Ferredoxin, a small iron-sulfur electron carrier, offers an antibody an awkward surface at this site. Cysteine-bearing loops and short helices present mostly small or nonpolar side chains, interspersed with acidic ones. A binder has to fit these modest features while paying for any polar group it takes away from water.

The target sequence is: MIKYNILHYKEDCISCGACAAICPDFWEMDEEGMAHLKESHKVEDHWERQINSEDSRARNQEAAEACPVNIIKLQKID

The starting antibody Fv is: VH: QVELVQSGAEVKKPGESLKISCKGSGYTFTSKFIGWVRQAPGKGLEWMGIILPGSGFIRYSPSFQGQVTISADKSISTAYLQWSSLKASDTAMYYCAREERLGDINDFDYWGQGTLVTVSS VL: DIALTQPASVSGSPGQSITISCTGTSSDVKNLKYLSWYQQHPGKAPKLMIYEVSKRPSGVSNRFSGSKSGNTASLTISGLQAEDEADYYCSSVSRSVAGWVFGGGTKLTVL

Predicted complex (target, then binder):
Amino acid sequence: MIKYNILHYKEDCISCGACAAICPDFWEMDEEGMAHLKESHKVEDHWERQINSEDSRARNQEAAEACPVNIIKLQKID
Amino acid sequence: QVELVQSGAEVKKPGESLKISCKGSGYTFTSKFIGWVRQAPGKGLEWMGIILPGSGFIRYSPSFQGQVTISADKSISTAYLQWSSLKASDTAMYYCAREERLGDINDFDYWGQGTLVTVSS
Amino acid sequence: DIALTQPASVSGSPGQSITISCTGTSSDVKNLKYLSWYQQHPGKAPKLMIYEVSKRPSGVSNRFSGSKSGNTASLTISGLQAEDEADYYCSSVSRSVAGWVFGGGTKLTVL
Repeated sequence: MIKYNILHYKEDCISCGACAAICPDFWEMDEEGMAHLKESHKVEDHWERQINSEDSRARNQEAAEACPVNIIKLQKID
Repeated sequence: QVELVQSGAEVKKPGESLKISCKGSGYTFTSKFIGWVRQAPGKGLEWMGIILPGSGFIRYSPSFQGQVTISADKSISTAYLQWSSLKASDTAMYYCAREERLGDINDFDYWGQGTLVTVSS
Repeated sequence: DIALTQPASVSGSPGQSITISCTGTSSDVKNLKYLSWYQQHPGKAPKLMIYEVSKRPSGVSNRFSGSKSGNTASLTISGLQAEDEADYYCSSVSRSVAGWVFGGGTKLTVL
């Protein structure tokens, strides 16, 4: 089973909306206009969520590549 | 080999429409943002907005929202900047620029040569 | 709300070092984490010289360096040469614009 951690440095978001437009199952815009990773929890200076499938990895990779300030990261977990 | 080639200079009258183009080559056009930047004669650079051609996502600067239309035709790797009714104050050089990931952040690493738009009576 | 303030002009002699400043004057750019510098010669497109405060793209001379302290970023050009005469713009991301902002530009004259 493939496991990845999605990291989101939300405080650096510029509110462009690209991630939510491309990957709405995982990303939404909150009441302050900031991108938010659904079902994530805050860890220090970022938000995290684990995913367990190649489909989820590929969709979030597309969101990460669309982020103009590159604040969405995918980190493999062994 | 990355290249952004813009359409030629335009001389227009107030009230006329205009659509200028920016054709990207040497990279996957749909995967990178294209930004538009205005520079009025003798003035500084002003960011107008961006488009991600693959998704059709567009973001305008508040100063330009409702003033211009940004679009793309991904089948010919071309982004557009368009006015429905030009004003004399639209006289400027217009650049397109590609965003690219340089380390942990995107920056405008490749720029078109510019399209000079002159609007006069 | 002008986000980035630059001096209108600076000058130096060949061989000297000069510094161009860029001060964040809005809360949404004070961190200057994403600060870049562009060089523009007359009639030419801008060229990216520095990104992420201090990093150089491939092909940019190491005579160009960037730094920041507090709310002020600096572009330093060492060993000043005639071809360095150009306009220089800082740029950063702004949350209120949801995009990029440029400073007003600094004209560098090489005497």

All structures and binding outcomes here are computer predictions rather than measurements. Binder residues carry the prefix VH or VL and are numbered sequentially along each chain, not by an antibody convention. Each variant is made from, and compared with, the best design so far, called the incumbent.

## Variant 1: VH F57V and N106D

VH F57 lies against target C16, G17 and A18, while VH N106 touches target P68 and hydrogen-bonds to N70. The way I see it, pairing F57V with N106D is a non-event for predicted binding, and the start remains the incumbent. The valine reaches only target A18, while the aspartate keeps the P68 contact and adds a backbone hydrogen bond there. Losses and gains may cancel.

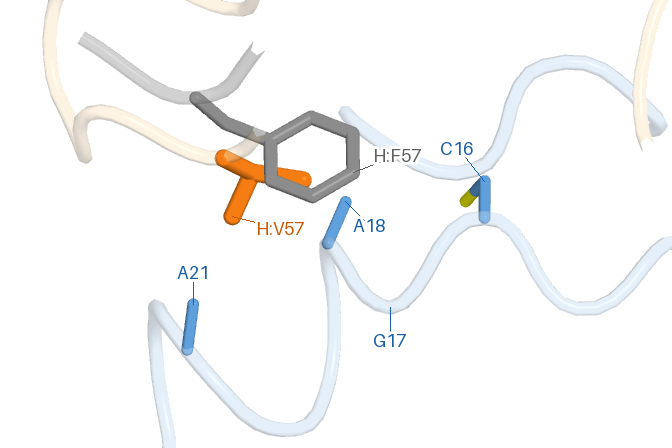
VH F57V is shown with the old side chain in gray, the new one in orange, and target C16, G17, A18 and A21 in blue. These views use one predicted model apiece and draw its polar contacts as dashes; the text follows the consensus of the predictions, so the two can differ.

## Variant 2: VH R101Y

VH R101, in CDR-H3, hydrogen-bonds to the target's A64 backbone and to N70, which it also rests against. It seems that the R101Y variant is predicted to bind far less strongly than the incumbent. No reliable pose emerges, but a rigid ring plausibly fits poorly where a flexible chain can bend.

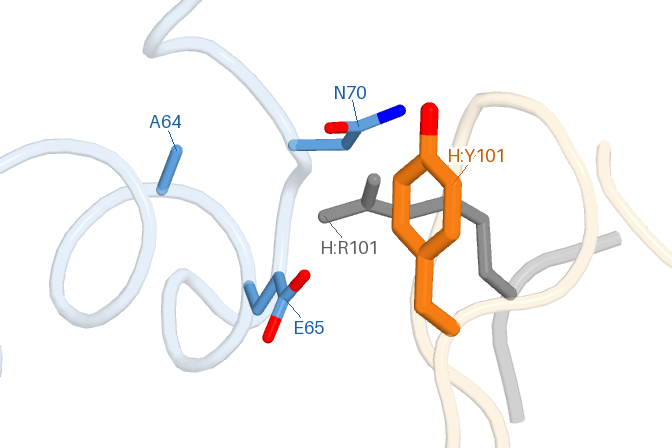
VH R101Y is shown with target A64, E65 and N70.

## Variant 3: VH F57S and R101S

Serines replace the VH F57 ring, which covers target C16 to A18, and VH R101, which engages target A64 and N70. Once F57S and R101S are made, the modelled interaction is undermined. The geometry is uncertain. Trimming both side chains may remove too much contact, though neither replacement can be blamed alone.

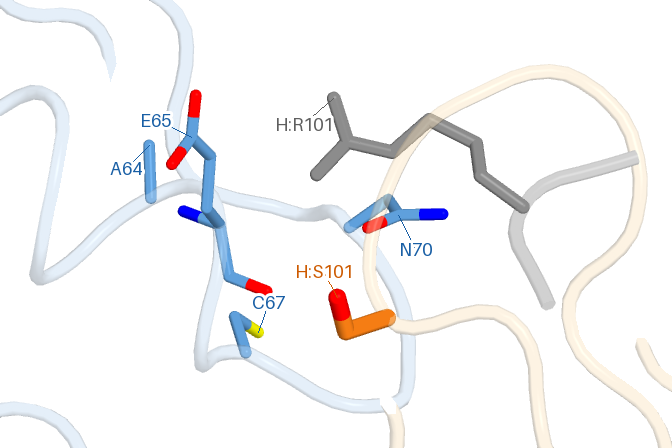
VH R101S, laid onto the incumbent's pose, is shown with target A64, E65, C67 and N70.

## Variant 4: VH D104K

VH D104, in CDR-H3, forms a salt bridge with target K73. Introduce D104K and what you get is a decline in predicted binding. The new lysine cannot be placed with confidence. Repulsion from target K73 is one possible cause, and loss of something the aspartate provides is another.

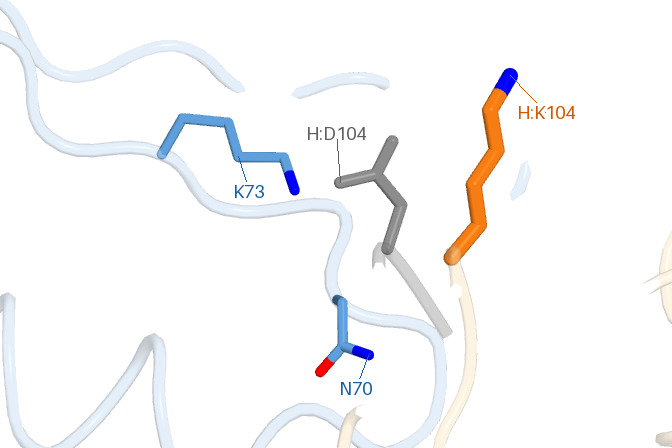
VH D104K is shown with target N70 and K73.

## Variant 5: VL R95Y

VL R95, in CDR-L3, hydrogen-bonds to the backbone of target E11 and C13 and leans on M34. Against the incumbent, R95Y likely loses on computed binding. There is no dependable structure to inspect, but tyrosine may be unable to reproduce those bonds while still demanding room for its ring.

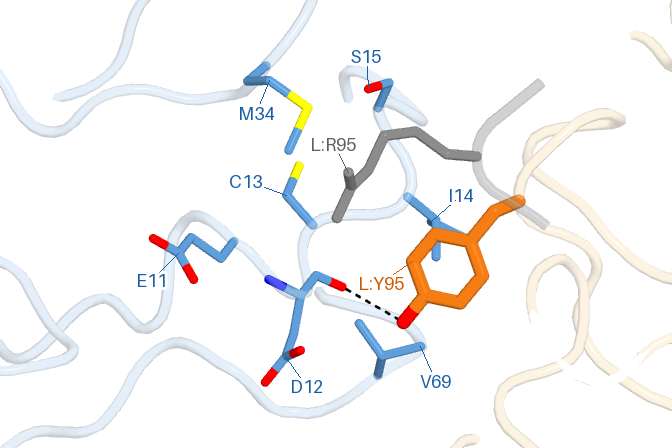
VL R95Y is shown with target E11 to S15, M34 and V69.

## Variant 6: VH R101K

This replacement keeps the positive charge of VH R101, beside target A64 and N70, but removes its guanidinium group. The way I see it, R101K leaves predicted binding essentially unchanged. Lysine rests on target N70 without the arginine's hydrogen bonds, suggesting that they are dispensable. The salt bridge from VH D104 to target K73 also disappears at no evident cost.

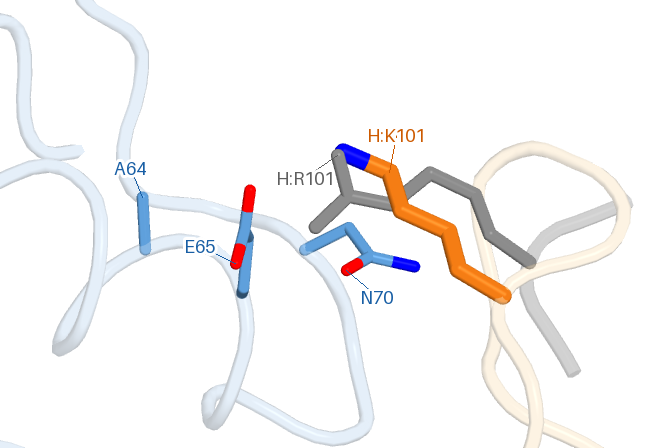
VH R101K is shown with target A64, E65 and N70.

## Variant 7: VH D104P

Proline replaces VH D104, the partner of target K73. The D104P variant seems, in the prediction, to bind less strongly than the incumbent. Its pose is unresolved. Proline restricts the backbone and lacks an amide hydrogen, so it could disturb the shape of CDR-H3.

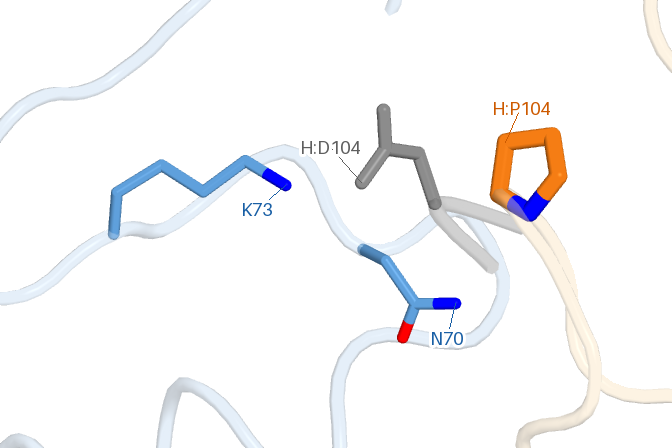
VH D104P is shown with target N70 and K73.

## Variant 8: VH D104L

Leucine branches like aspartate but has no charge to offer target K73. Once VH D104L is made, the predicted interaction is weakened, again without a trustworthy pose. Lysine, proline and leucine all fall short, yet variant 6 loses the salt bridge harmlessly. I infer that aspartate may matter for loop shape or solvation more than for that bridge.

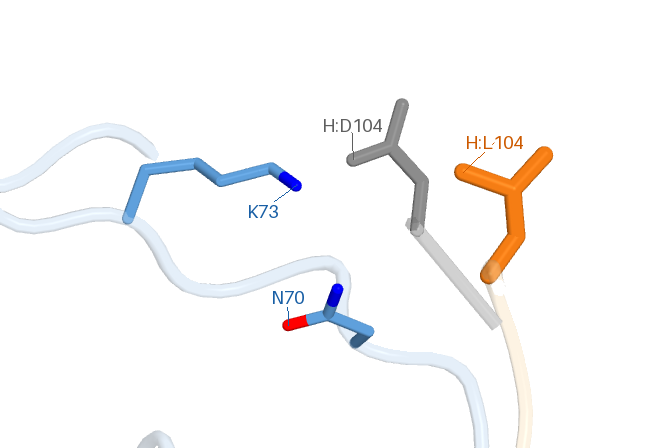
VH D104L is shown with target N70 and K73.

## Variant 9: VH R101N

A shorter, neutral amide replaces the VH arginine that reaches target A64 and N70. Introduce R101N and what you get is no real shift in computed binding. Asparagine only grazes target N70, so neither length nor positive charge appears essential here.

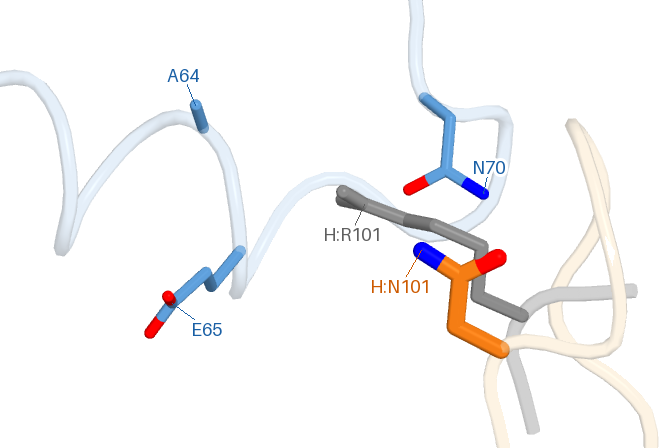
VH R101N is shown with target A64, E65 and N70.

## Variant 10: VH F33I and VL R95S

VH F33, in CDR-H1, sits against target A66 and P68, while VL R95 engages target E11, C13 and M34. Against the incumbent, F33I with R95S likely ties on predicted binding. The isoleucine just brushes target A66, and the serine target I14. A new hydrogen bond from VL K30 to the target's C13 backbone may compensate, although the contacts do not fully explain the tie.

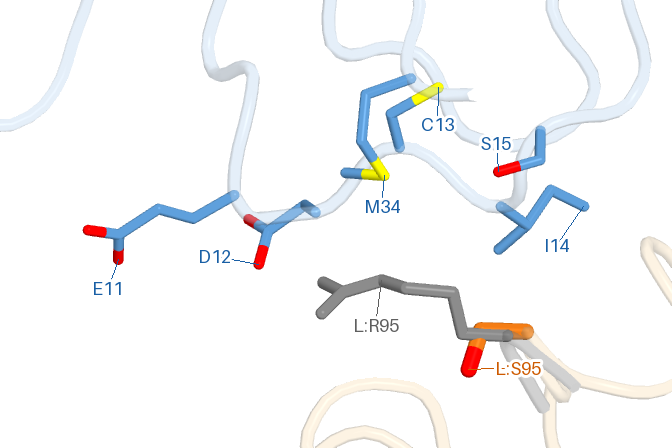
VL R95S is shown with target E11 to S15 and M34.

## Variant 11: VL S94V

VL S94, in CDR-L3, makes only glancing contact with target I14. As I read it, S94V is a non-event for modelled binding. Valine finds no lasting partner, VL V93 loses target V69, and the salt bridges from VH D104 to target K73 and VL K33 to target D12 vanish. Such bridges may contribute little because water competes for the charges.

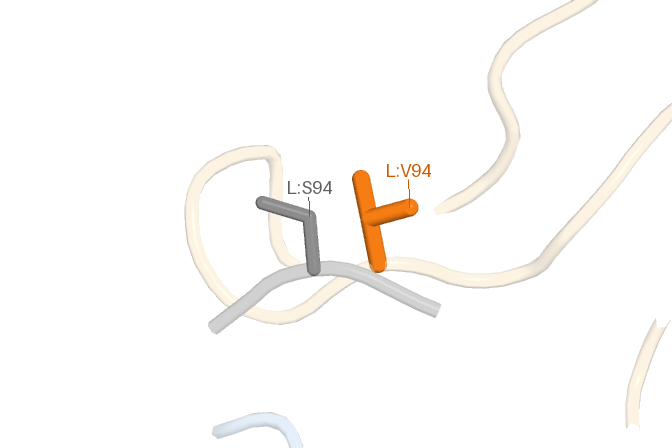
VL S94V is shown with no target residue close enough to draw.

## Variant 12: VH R101T

Small, branched threonine replaces VH R101 next to target A64 and N70. It seems that the R101T variant is predicted to bind about as strongly as the incumbent, which is still the starting design. Threonine hydrogen-bonds to the target's E65 backbone instead. This position apparently accepts several polar side chains more readily than a bulky ring.

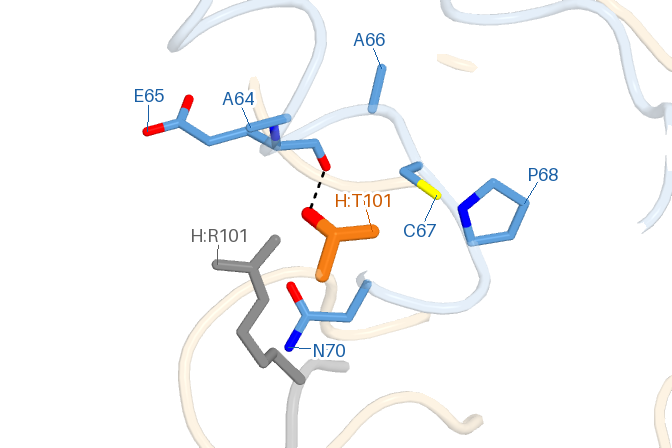
VH R101T is shown with target A64 to P68 and N70.

## Variant 13: VH N106F

VH N106, in CDR-H3, touches target P68 and hydrogen-bonds to N70. Once N106F is made, the predicted interaction is strengthened, and this variant becomes the incumbent.

Phenylalanine spreads across target A66, C67 and P68, and its backbone hydrogen-bonds to that of P68. VH R101 trades its hydrogen bond to target N70 for one to the E65 backbone, and the salt bridges to target K73 and D12 drop out. The aspartate in variant 1 makes the same P68 backbone bond without a net gain, albeit alongside another replacement. Broader nonpolar contact is therefore the likelier explanation.

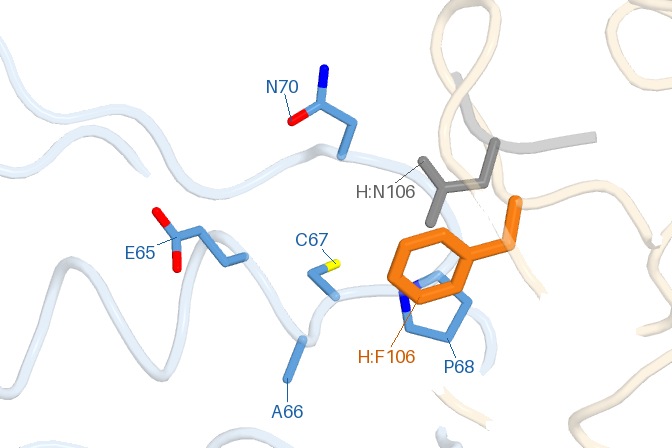
VH N106F is shown with target E65 to P68 and N70.

## Variant 14: VH S55K and R59G

Both positions lie in CDR-H2, where the incumbent's VH S55 skims target I22 and VH R59 skims target C16. Introduce S55K with R59G and what you get is an improvement in predicted binding, so both are carried forward.

Lysine lays its hydrocarbon stem against target I22 and forms a salt bridge with E62, a natural match for a nonpolar patch beside an acid. Glycine makes no persistent target contact. It is tempting to credit the lysine, but this pair cannot separate the contributions.

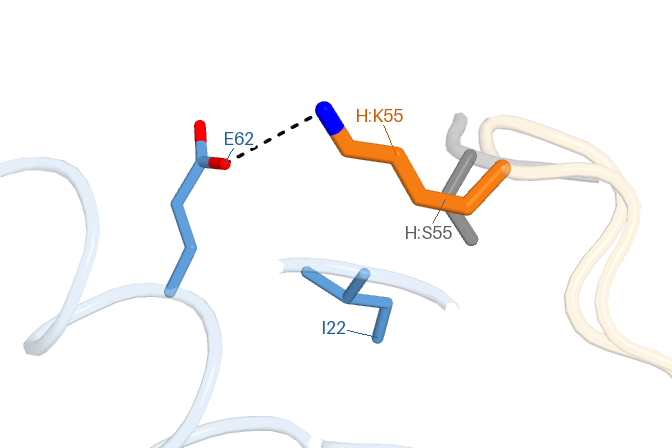
VH S55K is shown with target I22 and E62.

## Variant 15: VH G59R

VH G59, which has no stable target partner, reverts to arginine while VH K55 stays. Against the incumbent, G59R likely loses on computed binding, so glycine is kept. The restored arginine scarcely reaches target C16, which does not explain the loss. Glycine evidently contributes in this background, perhaps by relieving crowding or letting the loop settle.

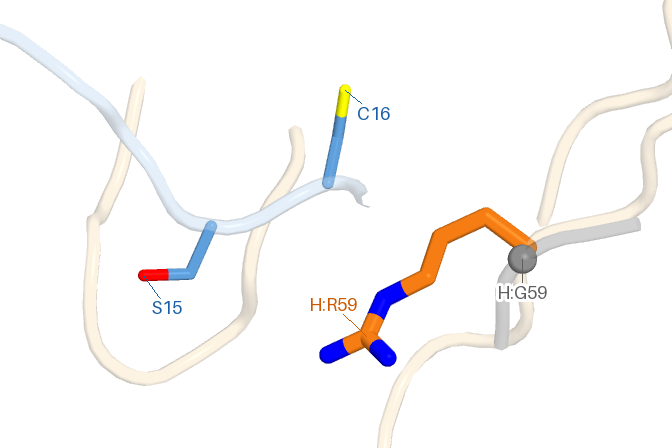
VH G59R is shown with target S15 and C16.

## Variant 16: VL G99F

VL G99, in CDR-L3, lies at the edge of contact with target I14. The way I see it, G99F is a large loss for predicted binding. Phenylalanine gains no consistent target contact in return for its bulk. The loop may need the space or the backbone angles that glycine allows, though the contacts cannot establish this.

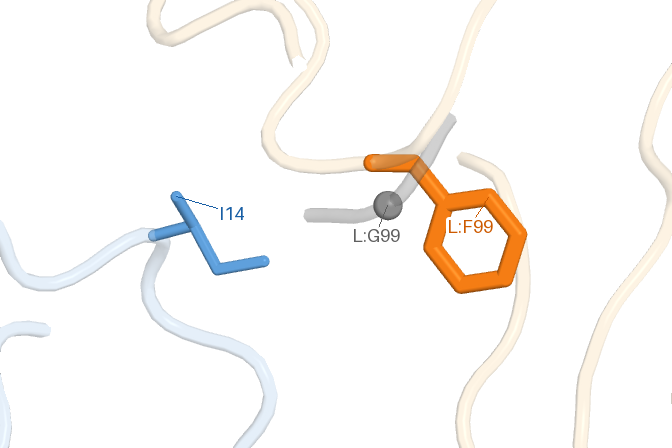
VL G99F is shown with target I14.

## Variant 17: VH F33Y

In the incumbent, VH F33 rests on target A66, and tyrosine adds a hydroxyl to that ring. It seems that the F33Y variant is predicted to bind more strongly than the incumbent, which it replaces. Tyrosine keeps the contact and adds a hydrogen bond to the target's A66 backbone. The likely benefit is a polar partner for that backbone with no sacrifice of ring contact.

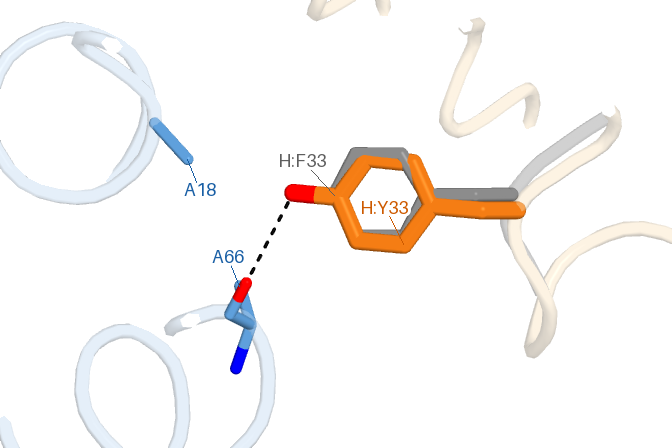
VH F33Y is shown with target A18 and A66.

## The resulting design

The best design is variant 17, carrying VH F33Y, S55K, R59G and N106F. It is predicted to bind far better than the start, and its interface is modelled with confidence.

Its sequence is: VH: QVELVQSGAEVKKPGESLKISCKGSGYTFTSKYIGWVRQAPGKGLEWMGIILPGKGFIGYSPSFQGQVTISADKSISTAYLQWSSLKASDTAMYYCAREERLGDIFDFDYWGQGTLVTVSS VL: DIALTQPASVSGSPGQSITISCTGTSSDVKNLKYLSWYQQHPGKAPKLMIYEVSKRPSGVSNRFSGSKSGNTASLTISGLQAEDEADYYCSSVSRSVAGWVFGGGTKLTVL

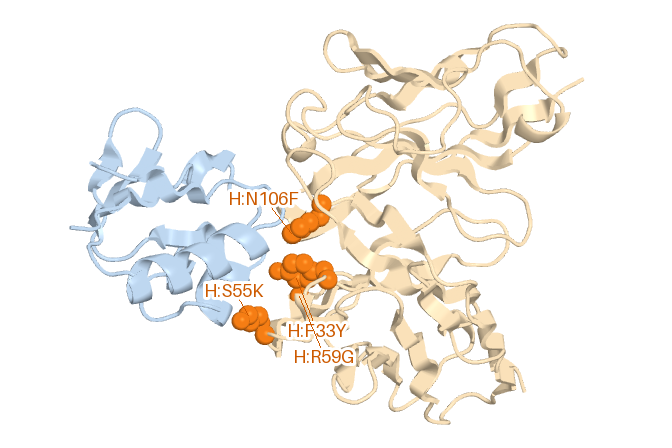
The whole final complex is shown with the target in pale blue, the binder in pale orange, and side chains that differ from the start as orange spheres.

## What this target wants

The predictions favor nonpolar cover over the target's A66 to V69 stretch, combined with hydrogen bonds to its backbone. Tyrosine at VH 33 and phenylalanine at VH 106 supply both. Around them, VH I105 and VL W100 meet target P68, VL V93 spans target I14 and V69, and VH F57 covers target G17, A18 and A21, although none of these supporting residues is tested alone.

In CDR-H2, the favored pairing is lysine at VH 55, facing target I22 and E62, with glycine at VH 59. VH 101 keeps arginine, but accepts lysine, asparagine or threonine in the starting background. Arginine at VL 95 suits the target's E11 and C13 backbone, though serine is tolerated alongside VH F33I.

The predictions argue against tyrosine at VH 101 or VL 95, phenylalanine in place of VL G99, arginine at VH 59, and serines at VH 57 and 101 together. They also favor keeping aspartate at VH 104, even though its salt bridge is absent from the final interface. Added aromatic bulk appears useful only where it has target surface to lie against.